# Shaping a minibinder against an ABC transporter ATPase

The starting design is a 66-residue minibinder that lays two helices and their neighboring loops against its target, a Pasteurellaceae protein annotated as an ABC transporter ATPase. The target sequence may cover only one domain. Every structure and outcome described here is computed, and none comes from a measurement.

Target sequence: MRWLFLAGFSLFLTACSLTQKQFDLPEKVDFQGKSYVKVTDNRIDEMRQLLYLPADGKQDPEHWNNGILFFLDQNSQGKTLQQRVVLRQAAFAQQNNTQSKVSIEQQELRSEVIYPPTERFNDVLLEVSRGKDLQCGYGQIQYSDKRAMVAKKWQNSTAYQASLVQLAQQLAAMPWLITCK

Starting design: MYSFVIRTKSEERAKRIVKYAKAVARAKRYDVTIKLYVEDGEYVIEVLSKYEPDVARLKIQMDELL

Modelled complex:
């Protein structure tokens, strides 16, 4: 009889381990007066990646111009926001003609990026993100907006600065949507 | 060819990294080849492309999250 209780105790410990550290994510995201719906949800152990696309569009995960990505990490290694900033700044410093700003503001990782057109990508990519430590891990919300060039050829990022600042301000004003269960 | 590598001693972790890198590359339309092999007792994930921006942009996302 006592060894049956020990077996039950082992099952209890296994169940507790399986229910630890869960993210609670929205089905819809409202941003800039548009509704975005979940199109993909990639669950890879302690990490997740979700794509939200405009509800009124094709919702094709392989062909989109504006979308919201969630990046989730249970963060078992304990990486800090400062470590993430340093890594991201170093990575951007190696990119030619990419304009970036990465900082910590109000305990959030903030990034603002203008990717120039390249031989592969014949558009200008404006990308803004907010990253936050939660009880259940690290969550990041990223908005990507692919734009046609203003001029016939790329000159510099100046024409896109006001749009990037506006996107970053709008994202920062959005309610934080990633919670823990 | 442009490339970066991620190294781990765990086969299961290496397979998960490959899946995650493929998911990011698919979402962002990065044209990369991802190889997994063993070198000096470690699993090596190598990401390659003839396009520098595809490798560089994928590396940013992977470094942030791994």

The binder's first helix runs from target Ile44 and Asp45 toward target Glu62 and Trp64, with its Lys28 forming a salt bridge to target Glu127. The second helix begins beside the target loop that carries Arg120 and Phe121, passes target Gln95 and Arg88, and ends near target Phe71.

Each variant is made from the best design so far, called the working design, and is compared with it. Target residues are labeled as such, and all others belong to the binder.

## The loops and helix faces

The first variant carries Y51L, in a loop where Tyr51 rests against target Arg120. Predicted binding is weaker. Leu51 finds no lasting partner, and the binder shifts on the target. A flat aromatic ring can lie along an arginine side chain, a role that the shorter, branched leucine probably fills less well.

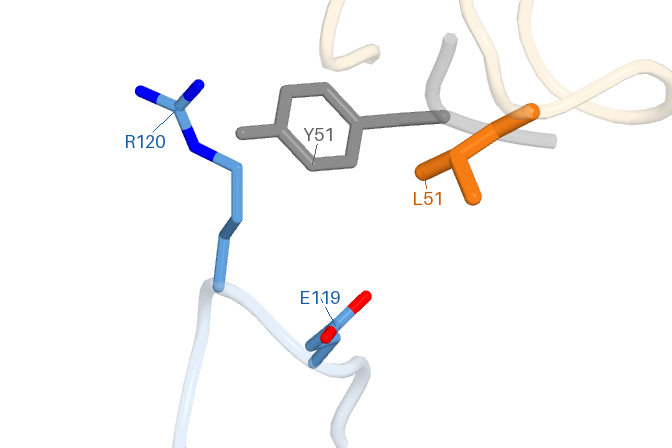
Y51L beside target Glu119 and Arg120, with the old side chain in gray, the new one in orange and target residues in blue. Only one of the repeated predictions is pictured each time, with dashes for its possible hydrogen bonds; the text follows the consensus of the predictions, so the two can differ.

R26K changes a first-helix arginine that lies against target Glu62. This variant is inferior by the score. Lys26 only grazes target Pro61 and Glu62, and the helix loses hydrogen bonds to target Gln49 and Gln142. The charge is unchanged, so arginine's longer reach may matter in this version of the interface.

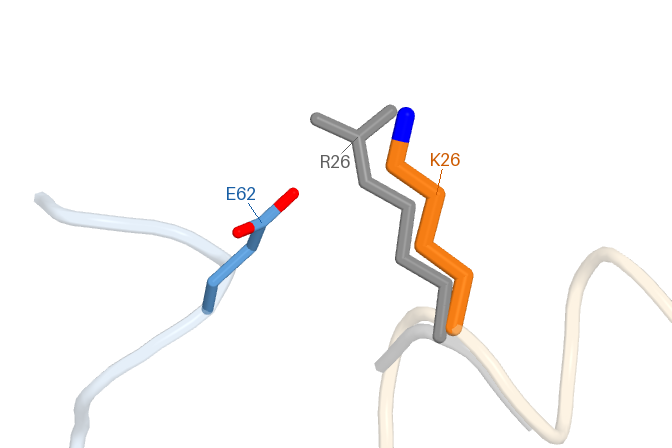
R26K next to target Glu62.

On the second helix, Q61L replaces a glutamine that only brushes target Phe71, Glu127 and Gln142. The edit is predicted to diminish binding greatly. Leu61 does settle against target Phe71, but the first helix loses contacts with target Met47, Asn42 and Leu69. Leucine may suit the aromatic neighbor while offering nothing to the polar ones.

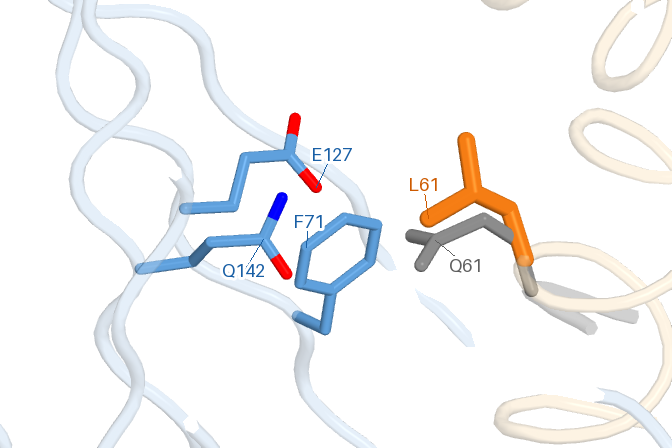
Q61L among target Phe71, Glu127 and Gln142.

Y51A and L65R come together, replacing the tyrosine on target Arg120 and the leucine on target Phe71. By the model, the variant is less likely to bind. Ala51 makes no steady contact, Arg65 lies against target Met47, and the binder moves. The result fits the earlier cost of removing Tyr51, although a charge among nonpolar residues could also contribute.

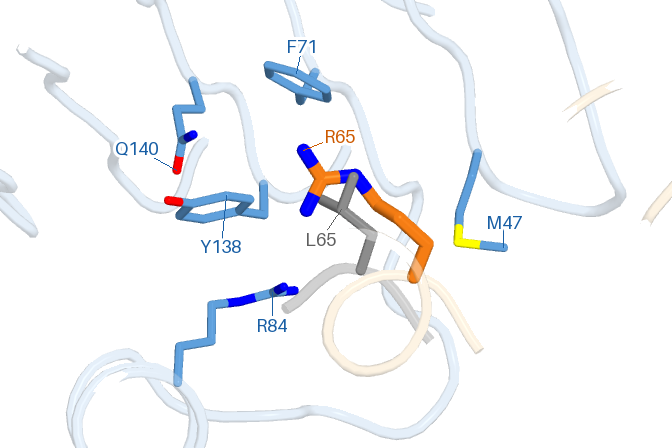
L65R with target Met47, Phe71, Arg84, Tyr138 and Gln140.

The next variant pairs R26Q with E64Y. Arg26 touches target Glu62, while Glu64 forms a salt bridge with target Arg88 and a backbone hydrogen bond to target Arg84. Predicted binding is about the same, and neither edit is kept. Gln26 hydrogen-bonds to target Glu62, and Tyr64 lies against target Phe71 and Arg88 while hydrogen-bonding to target Gln142. These gains may offset the loss of the salt bridge and of some first-helix contacts.

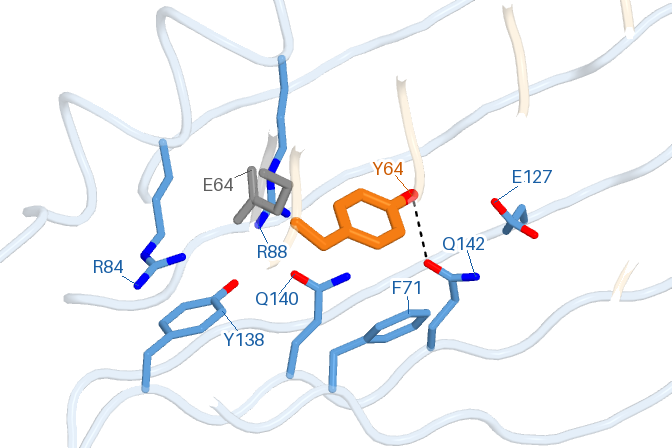
E64Y near target Phe71, Arg84, Arg88 and Gln142.

A27L and R57W enlarge a residue on each helix. The backbone of Ala27 hydrogen-bonds to target Trp64, while Arg57 lies on target Tyr115 and Phe121 and bonds to the backbone of target Pro116. This variant is expected to be a weaker binder. Leu27 reaches target Leu51 and Trp57 meets target Tyr115 and Thr118, but those hydrogen bonds disappear and the binder shifts. Either larger side chain could be responsible.

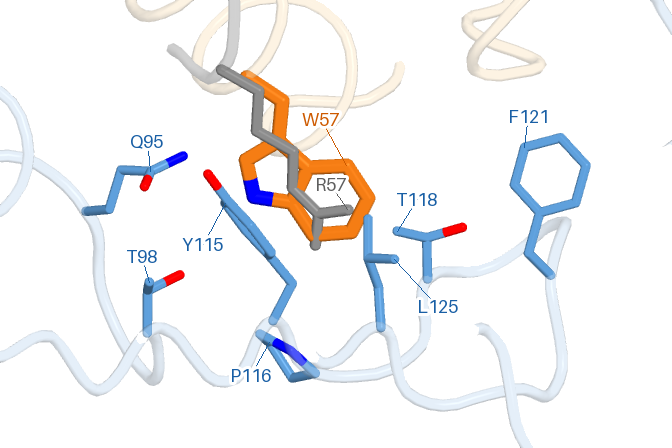
R57W beside target Tyr115, Pro116, Thr118 and Phe121.

## The rim of the interface

K50L alters a loop lysine that scarcely reaches target Glu119. By the score, the variant is inferior. Leu50 is just as marginal, so its direct contacts do not explain the result. One possibility is that lysine offers a longer-range attraction to the glutamate.

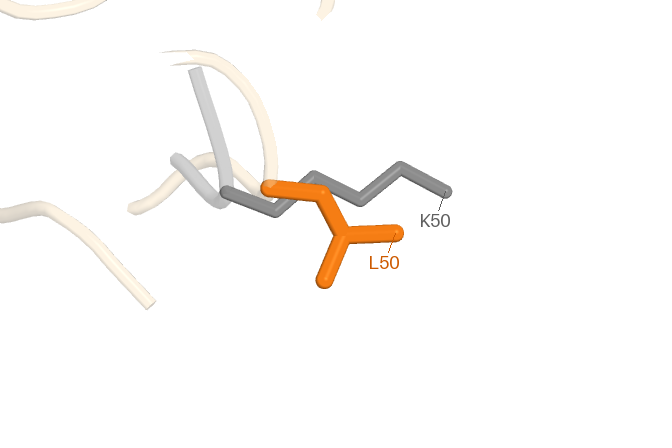
K50L, with no target residue close enough to be drawn.

A56K lengthens a second-helix alanine that sits against target Gln95. Predicted binding weakens, so the starting design remains the working design. Lys56 keeps that contact and adds a hydrogen bond to the backbone of target Gln94, but the first helix loses its bonds to target Gln49, Trp64 and Gln142. The local gain seems to come at a greater cost elsewhere.

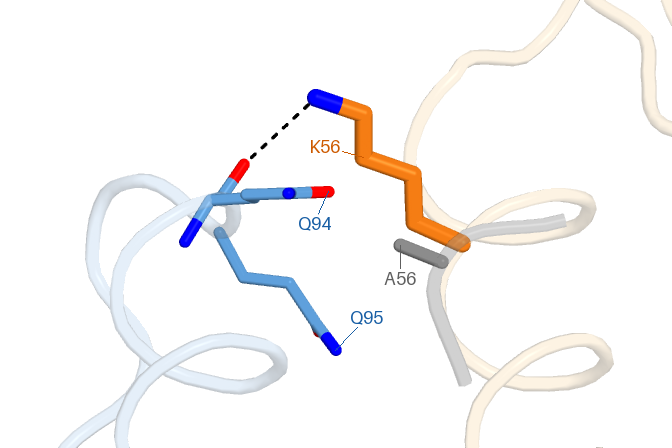
A56K next to target Gln94 and Gln95.

## The first helix and the loop beyond it

A27I puts a branched side chain on the residue whose backbone bonds to target Trp64. The edit is predicted to boost binding greatly, and it enters the working design. Ile27 keeps the hydrogen bond and also nestles against target Leu51. Other contacts rearrange, with Arg13 gaining a salt bridge to target Asp45 and Arg29 meeting target Phe121, while Lys28 leaves target Leu69.

The likely benefit is added nonpolar contact with the backbone bond intact. Leu27 also reaches target Leu51 but lacks that bond, though its pairing with R57W prevents a clean comparison.

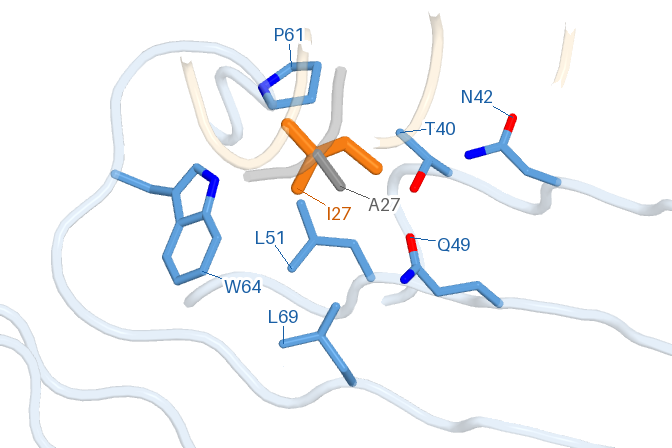
A27I among target Asn42, Gln49, Leu51, Trp64 and Leu69.

R26K is now made in the Ile27 background, where Arg26 both touches target Glu62 and forms a salt bridge with it. Predicted binding is essentially unchanged, and arginine stays. Lys26 still lies against the glutamate, without the salt bridge. The same edit is costly in the starting design, so Ile27 may make the helix less dependent on this position.

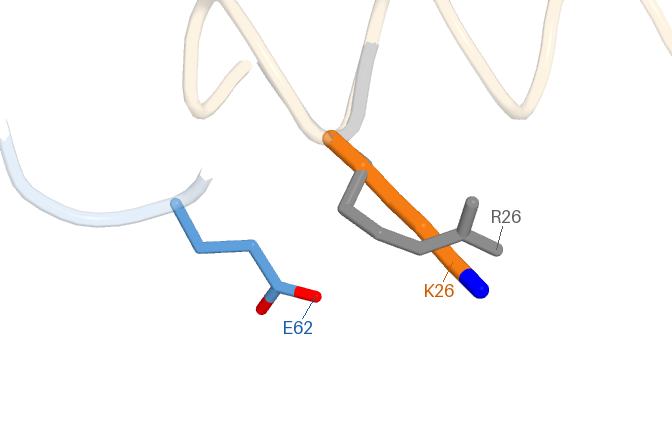
R26K with target Glu62.

V24L extends a valine that makes only glancing contact with target Gln49. The model makes this variant less likely to bind. Leu24 reaches target Phe71, while Arg29 leaves target Phe121 and Asp31 leaves target Arg120. Other binder residues take up those partners, so the cause is unclear, but the extra bulk may disturb how the helix sits.

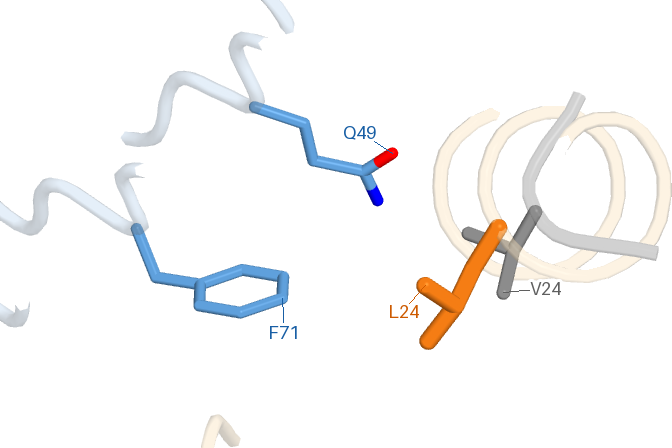
V24L near target Gln49 and Phe71.

R13Y and D54E each alter a salt bridge, that of Arg13 with target Asp45 and that of Asp54 with target Arg120. Predicted binding is much weaker. Tyr13 has no stable contact with the target, whereas Glu54 preserves its bridge. The lost charge pair at position 13 is therefore the likelier cause, although neither edit is tested alone.

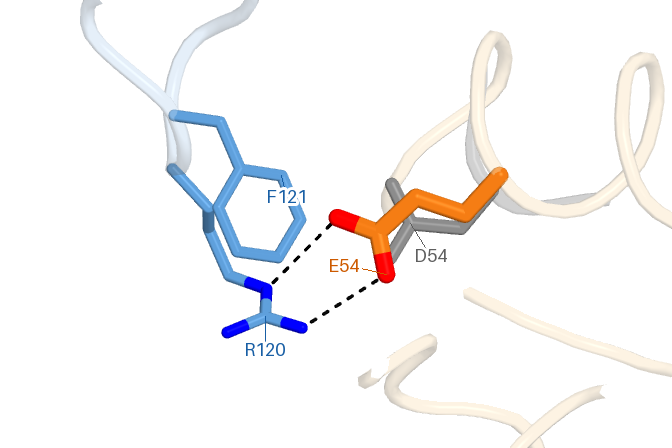
D54E beside target Arg120 and Phe121.

R29K changes the loop arginine that spans target Glu62 and Phe121 and bonds through its backbone to target Arg120. The variant is far inferior by the score. Lys29 retains the glutamate contact and the backbone bond but no longer touches target Phe121. Arginine's broad, flat guanidinium group probably provides a fit that positive charge alone cannot.

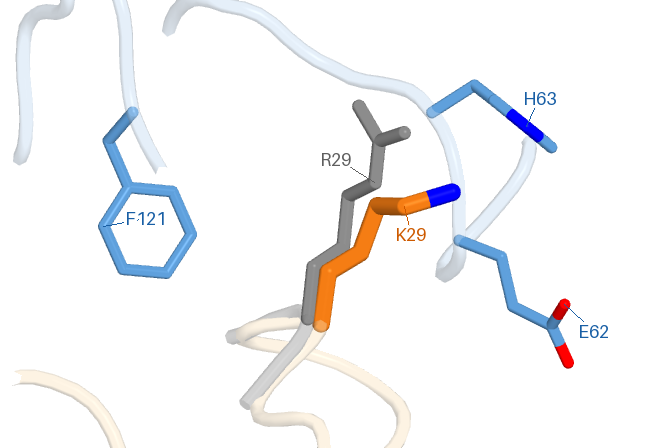
R29K with target Glu62, His63 and Phe121.

## The helix ends over the target's strands

L65H edits the end of the second helix, where Leu65 now rests on target Ile44 and Met47. This variant is more likely to bind, by the model, and becomes the working design. His65 touches target Met47 and Phe71, while Arg16 gives up its contacts with target Ile44 and Asp45. The histidine ring may sit well beside the methionine and phenylalanine, though contacts alone do not establish the reason.

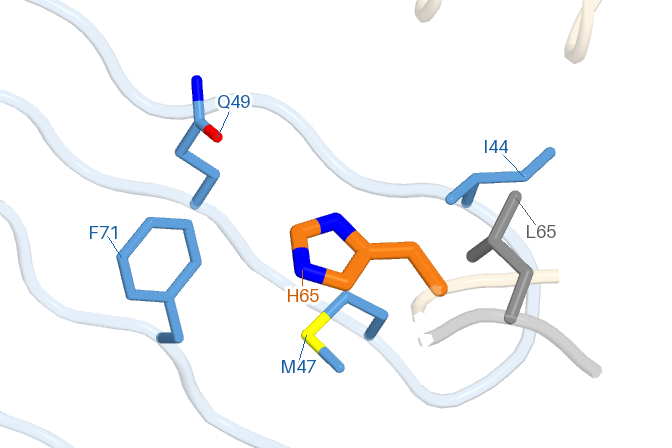
L65H among target Ile44, Met47, Gln49 and Phe71.

K28W and I60G enlarge one side chain and remove another. Lys28 forms a salt bridge with target Glu127, and Ile60 lies against target Ala91 and Gln95. The result is expected to be a stronger binder, and both edits are carried forward. Trp28 fits among target Trp64, Leu69, Leu125 and Ser144, while Gly60 hardly reaches target Ala91. Covering this largely nonpolar patch plausibly outweighs the lost salt bridge, but the gain can be assigned only to the pair.

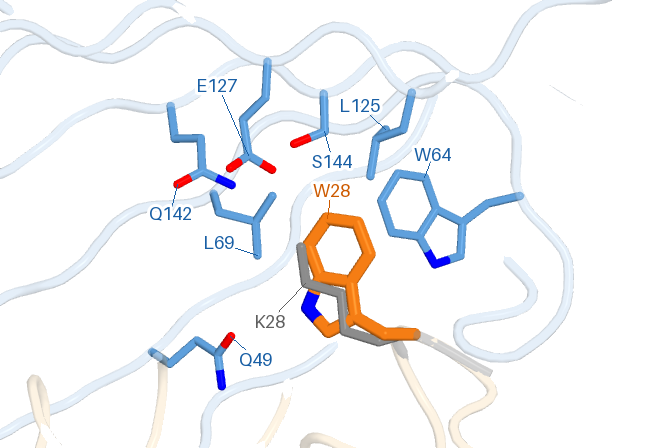
K28W surrounded by target Trp64, Leu69, Leu125, Glu127 and Ser144.

## Along the second helix and its neighboring loops

D31T and R57K both act near the target's Arg120 loop. Asp31 leans on that arginine, and Arg57 touches target Tyr115 while bonding to the backbone of target Pro116. The variant is comparable by the score and is not adopted. Thr31 hydrogen-bonds to target Arg120, and Lys57 keeps the tyrosine contact but loses the backbone bond. The edits may each be mild, or their effects may cancel.

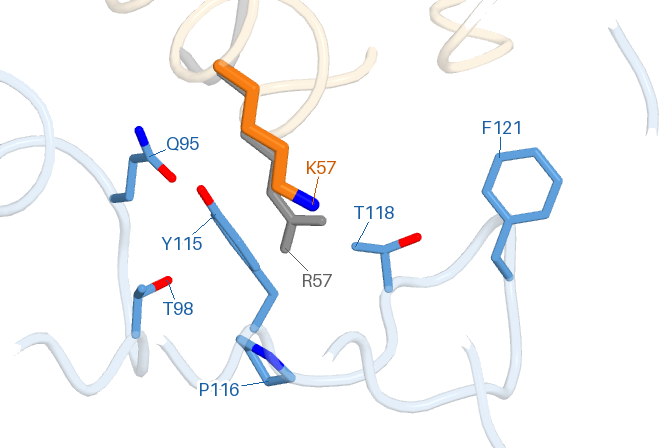
R57K near target Tyr115, Pro116, Thr118 and Phe121.

H65V replaces the histidine on target Met47 and Phe71. Predicted binding holds about level, and His65 stays. Val65 touches target Ile44 and Met47, so a ring against target Phe71 appears unnecessary. Leucine has the same partners as valine yet trails histidine in the earlier comparison, which hints that side-chain shape matters in a way the contacts do not reveal.

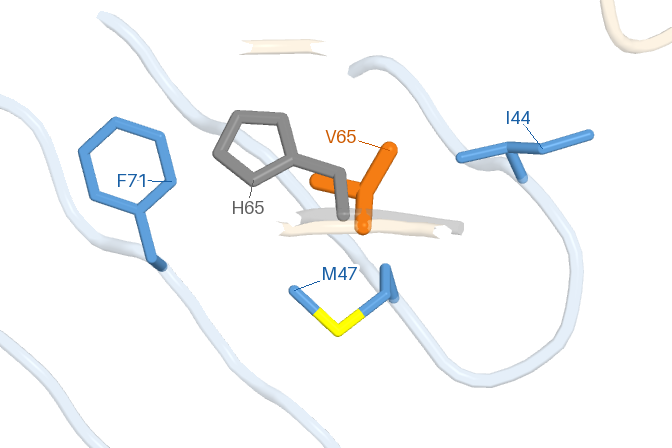
H65V with target Ile44, Met47 and Phe71.

D54P replaces the aspartate that pairs with target Arg120 near the start of the second helix. By the model, the variant is about as likely to bind, so the working design is retained. Pro54 makes no persistent contact, but Asp31 forms its own salt bridge with target Arg120, and Glu52 bonds to the backbone of target Asn96. These probably compensate, and proline is often tolerated in the first turn of a helix.

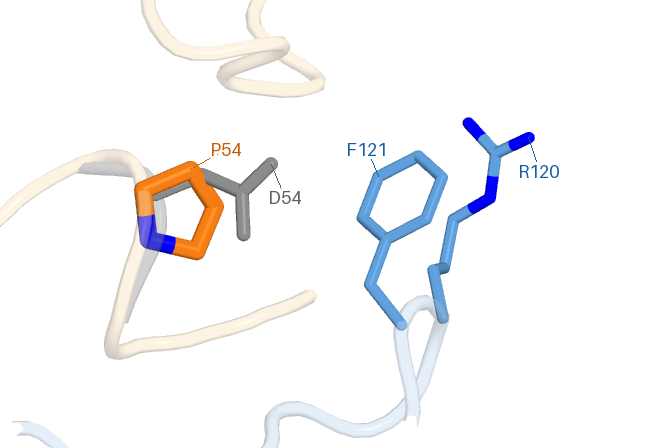
D54P next to target Arg120 and Phe121.

## The whole interface

The best design overall carries A27I, K28W, I60G and L65H. Its predicted binding is far stronger than that of the starting design, and its interface is modelled with confidence.

Final design: MYSFVIRTKSEERAKRIVKYAKAVARIWRYDVTIKLYVEDGEYVIEVLSKYEPDVARLKGQMDEHL

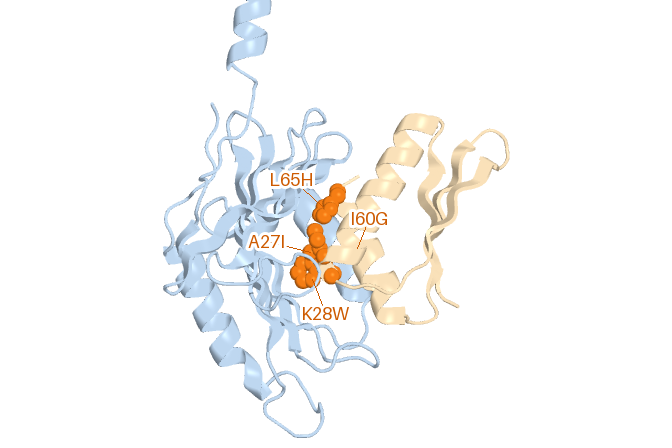
The whole final complex, with the target in pale blue, the binder in pale orange and the side chains that differ from the start as orange spheres.

The predictions favor a nonpolar anchor at the end of the first helix. Isoleucine at position 27 has the clearest support, covering target Leu51 while keeping its backbone bond to target Trp64. Tryptophan at 28, tested only with glycine at 60, extends that anchor to target Leu69 and Leu125. On the second helix, either histidine or valine suits position 65 beside target Met47.

Around this center, the predictions favor arginine at 29 by target Glu62, tyrosine at 51 against target Arg120 and, less certainly, arginine at 13 opposite target Asp45. Positions 26, 31, 54, 57 and 64 accept some substitutions, depending on the background and accompanying edits.

They disfavor lysine at 29 or 56 and leucine at 24, 50, 51 or 61. Several of those edits gain a local contact while displacing others, so the favored side chains are those that cover the target's nonpolar patches while keeping the binder's hold on target Asp45, Glu62, Trp64 and Arg120.